Antibody Fv mutants against L antigen family member 3

The target was L antigen family member 3 from Metastrongylidae.

Target sequence: MRHSAAIKLDLESEDTAEKVCRVLRVDKEPSRSTAVREFYVDGCHLHIELTSSDTKSLRKSLLNTLEMCDLAKATVDLARSRKWIDVKELEAKKPKMNCAE

Starting Fv, numbered sequentially along each chain: VH: EVQLVESGGGLVQPGGSLRLSCVASGFLLDVYIMNWVRQAPGKGLEWLSYITEGEGDTYYADSVKGRFTISRDNAKNSMYLQMNSLRAEDTAVYYCVREVRKRVGHSSFGLFDSWGQGTLVTVSS VL: DIVMTQSPLSLPVTPGEPASISCRSSQSLVYNGHNVLDWYLQKPGQSPQLLIYLASNRYSGVPDRFSGSGSGTDFTLKISRVEAEDVGVYYCMQHYDGYTFGQGTRLEIK

All structures and binding changes were computed predictions, not laboratory measurements.

The first mutant combined heavy-chain E53→P in CDR-H2 with R103→P in CDR-H3. The predicted effect was strongly negative. Heavy-chain E53 had formed a salt bridge with target R25, and heavy-chain R103 with target E49. Proline could supply neither charge, but with no reliable placement for the mutant, the cause remained uncertain. The starting Fv stayed as the working design.

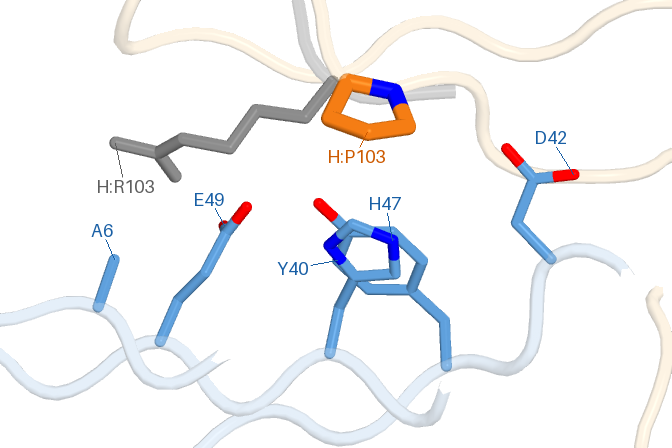
Heavy-chain R103→P overlaid on the earlier pose near target Y40, H47 and E49, with the old side chain gray, the new one orange and target residues blue. Each close-up shows one of several predicted models, with close polar atoms joined by dashes; only those that persist from model to model count as bonds in the text.

Heavy-chain E53→P was next paired with I33→T in CDR-H1, and the predicted effect was strongly positive. Heavy-chain P53 still rested against target R25, without the salt bridge, while neither isoleucine nor threonine at heavy-chain 33 held a lasting target contact. These contacts did not explain the gain, though either replacement might have favored a useful loop shape. Both entered the working design.

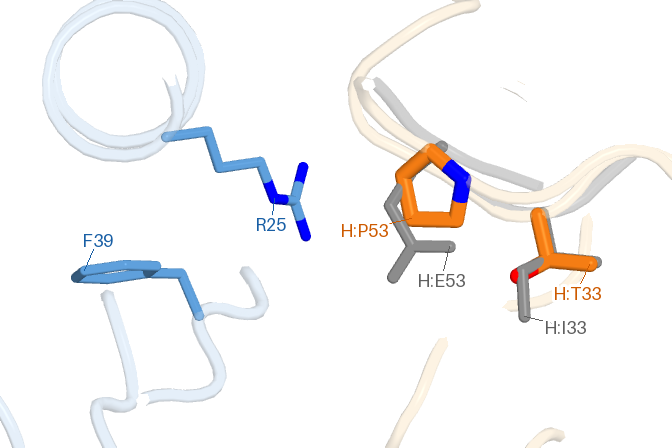
Heavy-chain E53→P and I33→T with target R25 and F39.

Heavy-chain F27→L, L28→H, V31→T and Y32→T, all in CDR-H1, had a large negative predicted effect. Heavy-chain L28 had lain along target helix residues E18, K19 and R22. Heavy-chain V31 and Y32 had covered target E18 and V41, with the tyrosine also hydrogen bonding to E18. No dependable complex emerged, perhaps because smaller or more polar side chains covered this patch poorly.

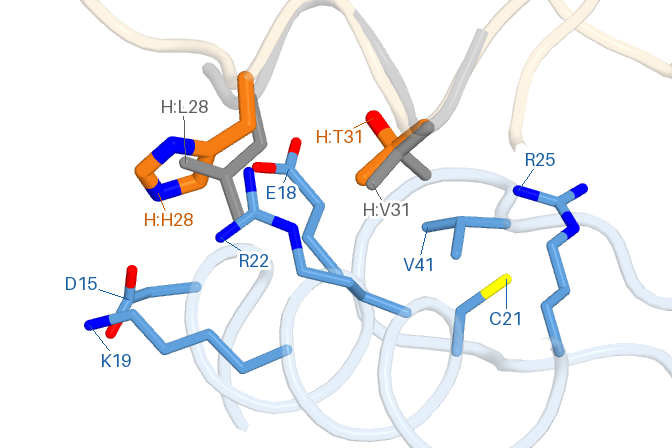
Heavy-chain V31→T and L28→H overlaid on the earlier pose near target E18, K19, R22 and V41.

For heavy-chain F27→Y with R98→S, at the base of CDR-H3, the predicted effect was sharply negative. Heavy-chain F27 had only grazed target E18, and heavy-chain R98 had held no consistent target contact. Direct contacts therefore did little to explain why the mutant could not be placed reliably.

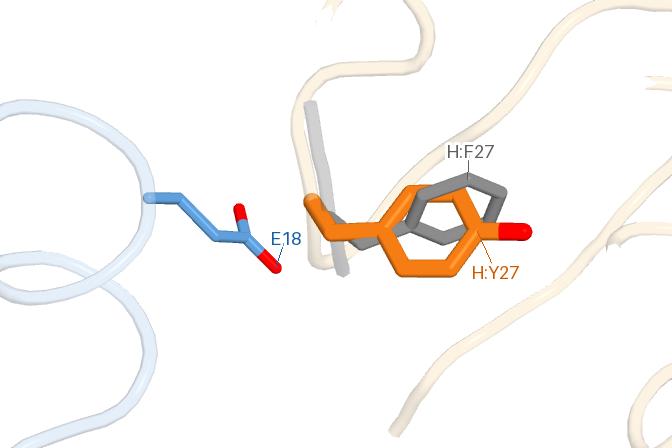
Heavy-chain F27→Y overlaid on the earlier pose beside target E18.

The next mutant carried heavy-chain D57→N, E99→T and R103→P with light-chain Y31→S. Its predicted effect was positive. Heavy-chain 103 traded a salt bridge with target E49 for packing against target H47, whose ring offered a plausible surface for compact, nonpolar proline. The other replaced positions, in CDR-H2, CDR-H3 and CDR-L1, had no persistent target contact before or after.

Elsewhere, heavy-chain K102 gained packing against target D42, heavy-chain E55 lost its salt bridge to target K28, and heavy-chain S108 lost its packing against target Y40. No single replacement could be credited, and all four joined the working design. It now held both prolines from the first mutant, suggesting that their effect depended on the surrounding sequence.

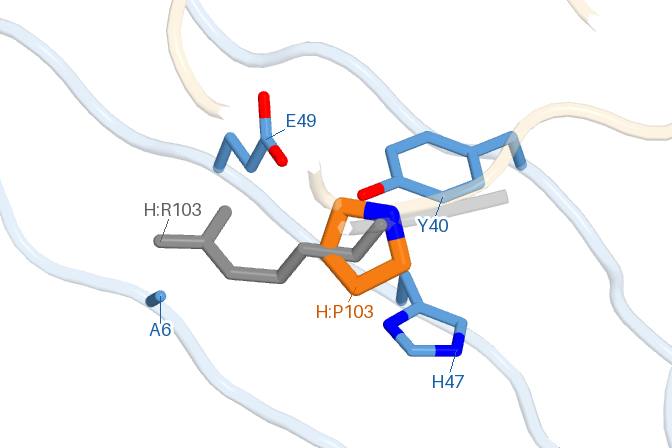
Heavy-chain R103→P with target Y40, H47 and E49.

A strongly negative predicted effect followed heavy-chain R98→Q with R101→W. In the working design, heavy-chain R98 just brushed target E18, whereas heavy-chain R101 lay against target Y40 and formed salt bridges with target E38 and E49. Tryptophan offered a flat surface but no charge for these acidic strand residues, which may have contributed. The mutant's position on the target was unresolved.

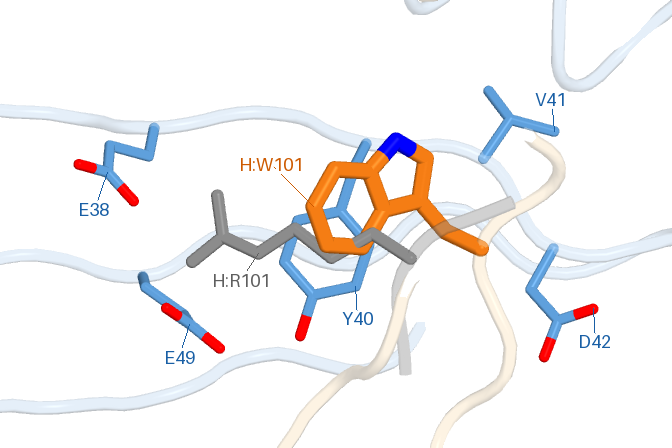
Heavy-chain R101→W overlaid on the earlier pose near target E38, Y40 and E49.

With heavy-chain R98→H and R101→F, the predicted effect was again strongly negative, and no trustworthy arrangement emerged. Phenylalanine could in principle stack on target Y40, but could not pair with target E38 or E49. Because both arginines changed together, their contributions could not be separated.

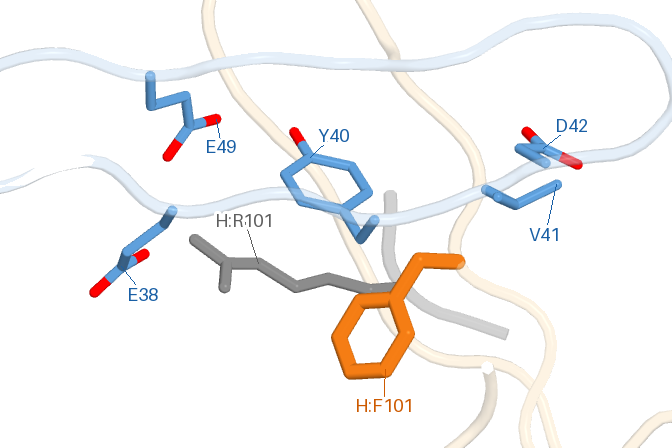
Heavy-chain R101→F overlaid on the earlier pose near target E38, Y40 and E49.

Heavy-chain F27→L with L28→F left predicted binding essentially unchanged. Heavy-chain L27 still skimmed target E18, and heavy-chain F28 kept the backbone hydrogen bond to E18 and the packing along target E18, K19 and R22. Heavy-chain V31 exchanged contact with target C21 for R22. The carbon-rich stems of the helix's charged residues apparently accommodated a ring as well as leucine in this combination. Neither replacement was kept.

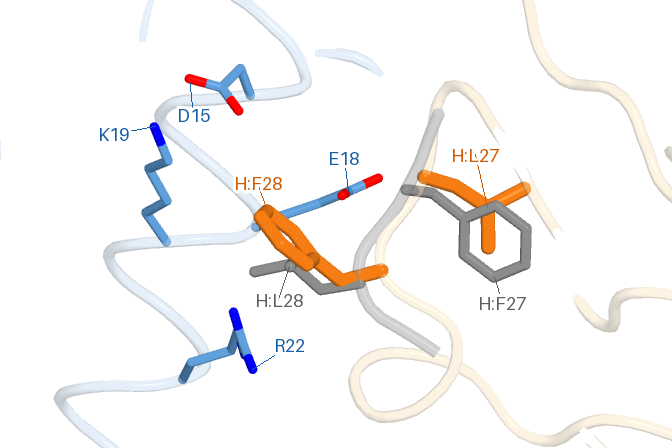
Heavy-chain L28→F and F27→L with target E18, K19 and R22.

The mutant bearing heavy-chain E55→S and P103→I showed a large negative predicted effect. Heavy-chain 55 lost its faint contact with target K28. Heavy-chain I103 reached target Y40 as well as H47, but heavy-chain V100 no longer rested on target D42. Removing proline may have altered the loop, or the lost acidic charge may have mattered. Extra packing at one position did not ensure a better design.

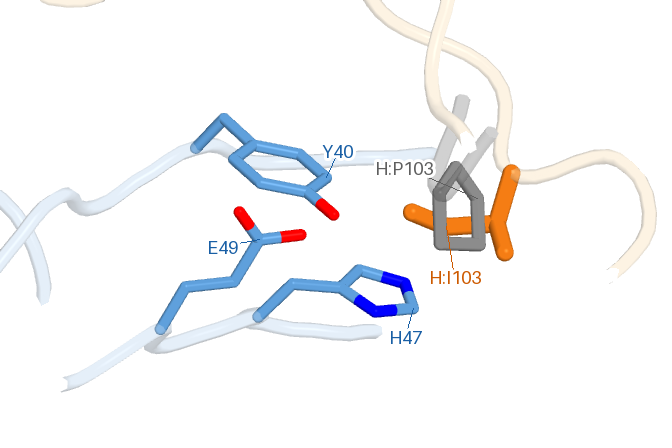
Heavy-chain P103→I with target Y40, H47 and E49.

For heavy-chain V100→Q with R101→N, the predicted effect was negative. Heavy-chain Q100 hydrogen bonded to the backbone of target V41 instead of packing against target D42. Heavy-chain N101 stayed against target Y40 but lacked the salt bridges to target E38 and E49. Heavy-chain P103 and S108 also came to rest on Y40, while heavy-chain Y32 lost its packing with target V41. The new contacts apparently did not make up for the lost charge pairing and packing.

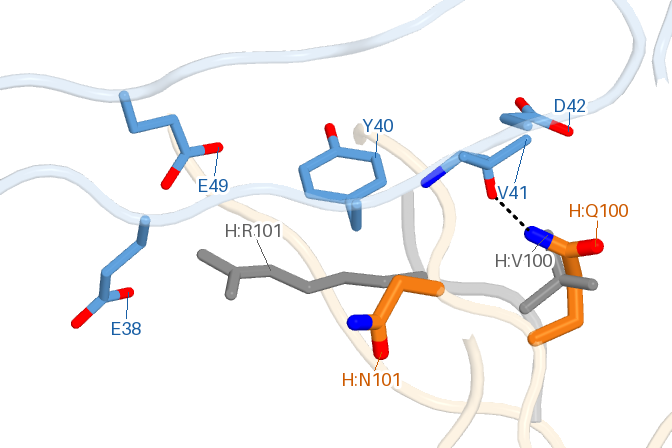
Heavy-chain R101→N and V100→Q with target E38, Y40, V41, D42 and E49.

Heavy-chain L28→F, V100→I, K102→L and P103→N together had a strongly negative predicted effect, leaving the binding mode uncertain. Heavy-chain V100 and K102 had pressed against target D42, the lysine also forming a salt bridge that leucine could not make. Heavy-chain P103 had met target H47. Since heavy-chain F28 had been tolerated alongside L27, the CDR-H3 replacements seemed the likelier cause.

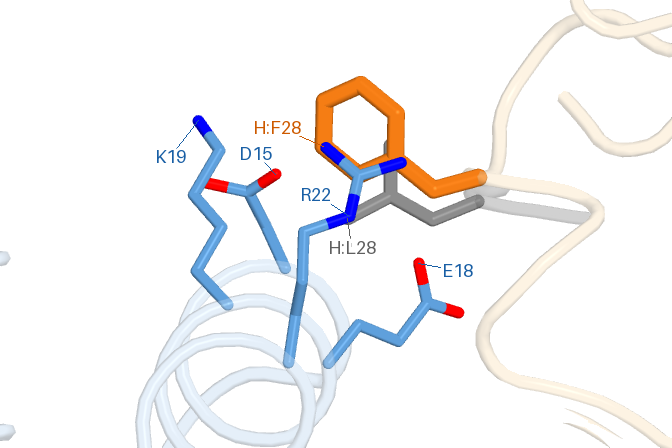
Heavy-chain L28→F overlaid on the earlier pose near target E18, K19 and R22.

When heavy-chain D30→L was combined with Y32→S, the predicted effect was steeply negative. Leucine could not reproduce the aspartate's salt bridge to target R22, and serine was probably too short to span target E18 and V41 as tyrosine had. Either loss could have mattered, and no credible complex was available to show new contacts.

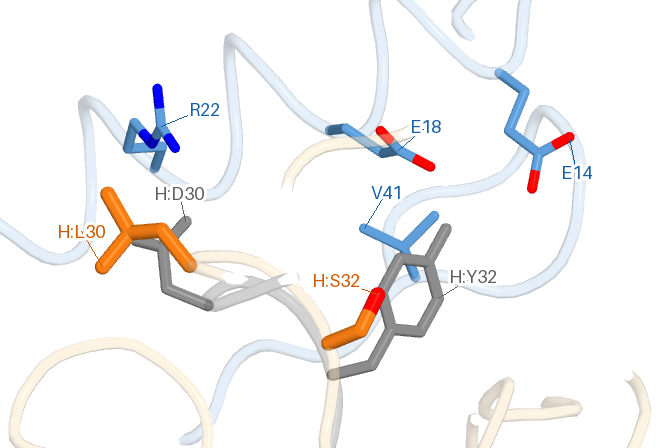
Heavy-chain Y32→S and D30→L overlaid on the earlier pose near target E18, R22 and V41.

Heavy-chain L28→I with R98→S gave a strongly negative predicted effect and no reliable placement. Isoleucine branches closer to the backbone than leucine and might have fitted less well along target E18, K19 and R22. Alternatively, heavy-chain R98, despite its marginal contact with E18, might have been supporting the binding loops.

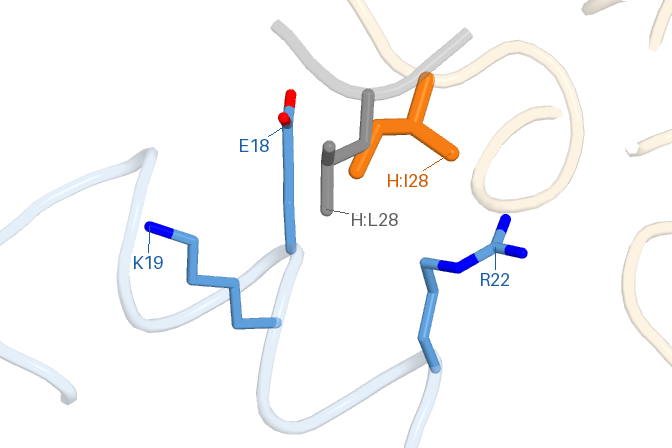
Heavy-chain L28→I with target E18, K19 and R22.

The predicted effect of heavy-chain Y32→F with R101→Y was strongly negative. Phenylalanine kept the ring that had covered target E18 and V41 but lacked the hydroxyl for hydrogen bonding to E18. Tyrosine at heavy-chain 101 brought no positive charge to target E38 and E49. The complex was poorly defined, suggesting that rings alone were insufficient at one or both positions.

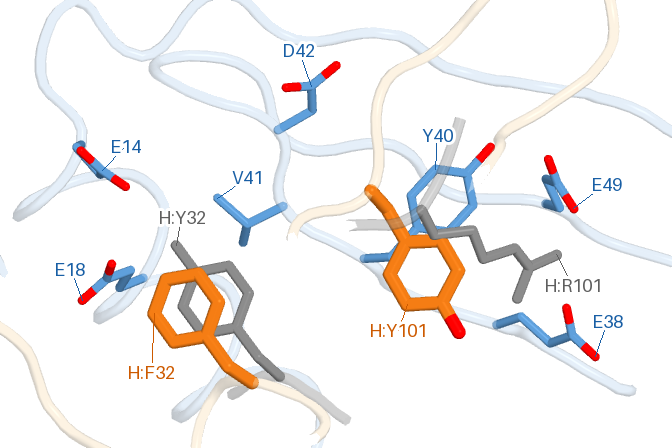
Heavy-chain R101→Y and Y32→F overlaid on the earlier pose near target E18, E38, Y40 and E49.

Another mutant combined heavy-chain F27→W, R98→I, V100→P and R101→N, with a large negative predicted effect. Heavy-chain F27 and R98 had made only glancing contact with target E18, while heavy-chain V100 had met target D42 and heavy-chain R101 had paired with target E38 and E49. Lost charge and altered loop shape were both plausible causes, but the mutant's orientation was too uncertain to tell.

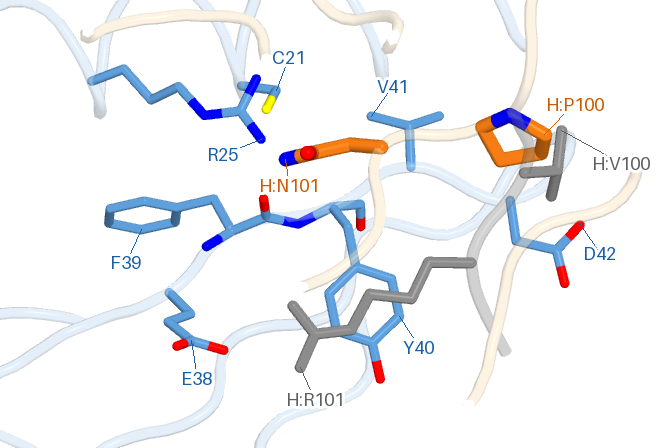
Heavy-chain R101→N and V100→P overlaid on the earlier pose near target E38, Y40 and D42.

Heavy-chain F27→Y with R98→Q was strongly negative in its predicted effect and yielded no convincing complex. The original residues' slight contacts with target E18 did not account for so large a change. A role in holding CDR-H1 and CDR-H3 in shape remained possible.

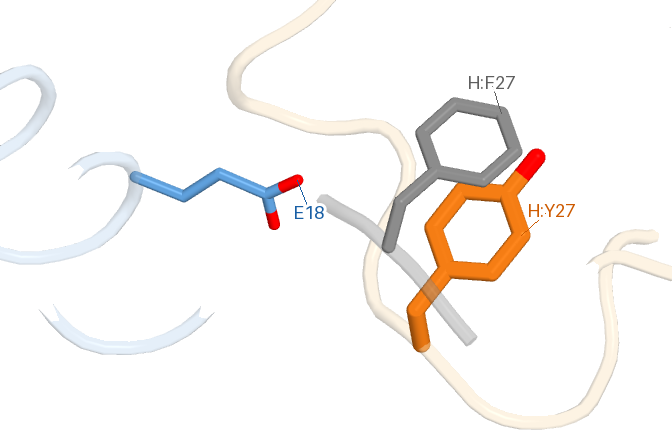
Heavy-chain F27→Y overlaid on the earlier pose beside target E18.

The best design overall was the fifth mutant, carrying heavy-chain I33→T, E53→P, D57→N, E99→T and R103→P with light-chain Y31→S. Its predicted binding was far better than that of the starting Fv, and its interface was modelled with moderate confidence.

Final sequence: VH: EVQLVESGGGLVQPGGSLRLSCVASGFLLDVYTMNWVRQAPGKGLEWLSYITPGEGNTYYADSVKGRFTISRDNAKNSMYLQMNSLRAEDTAVYYCVRTVRKPVGHSSFGLFDSWGQGTLVTVSS VL: DIVMTQSPLSLPVTPGEPASISCRSSQSLVSNGHNVLDWYLQKPGQSPQLLIYLASNRYSGVPDRFSGSGSGTDFTLKISRVEAEDVGVYYCMQHYDGYTFGQGTRLEIK

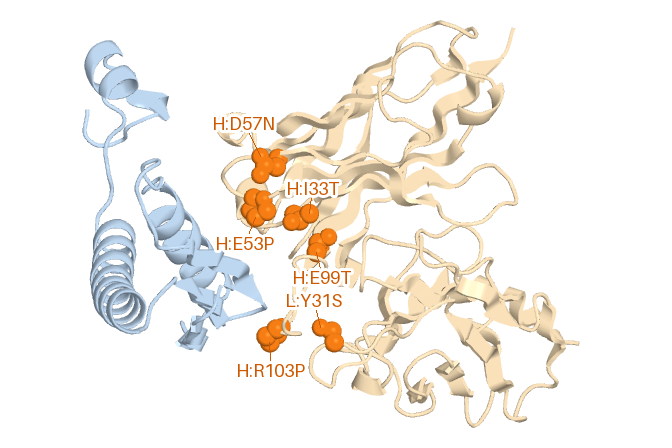
The whole final complex, with the target pale blue, the binder pale orange and side chains that differ from the start as orange spheres.

The predictions favored an interface carried by the heavy chain. Along the target helix, they favored a hydrophobic residue at heavy-chain 28 (leucine, or phenylalanine alongside L27) and acidic heavy-chain D30 opposite target R22. Heavy-chain V31 and Y32 supplied packing over target E18 and V41, with the tyrosine adding a hydrogen bond. On the target strands, they favored positive charge, with heavy-chain R101 facing target E38 and E49 across Y40, and heavy-chain K102, assisted by nonpolar V100, facing target D42. Prolines at heavy-chain 53 and 103 suited target R25 and H47, though only in the company of other replacements, so not every salt bridge was needed.

The predictions disfavored every mutant that replaced heavy-chain D30, V31, Y32, V100, R101 or K102, including those with an aromatic at 101, as well as heavy-chain E55→S paired with P103→I. They also disfavored every mutant lacking heavy-chain R98, although it scarcely reached the target. Since no replacement was tested alone, they supported keeping these features as a set: hydrophobic cover and an acidic partner for the helix, basic side chains for the acidic strands, and arginine at the base of CDR-H3.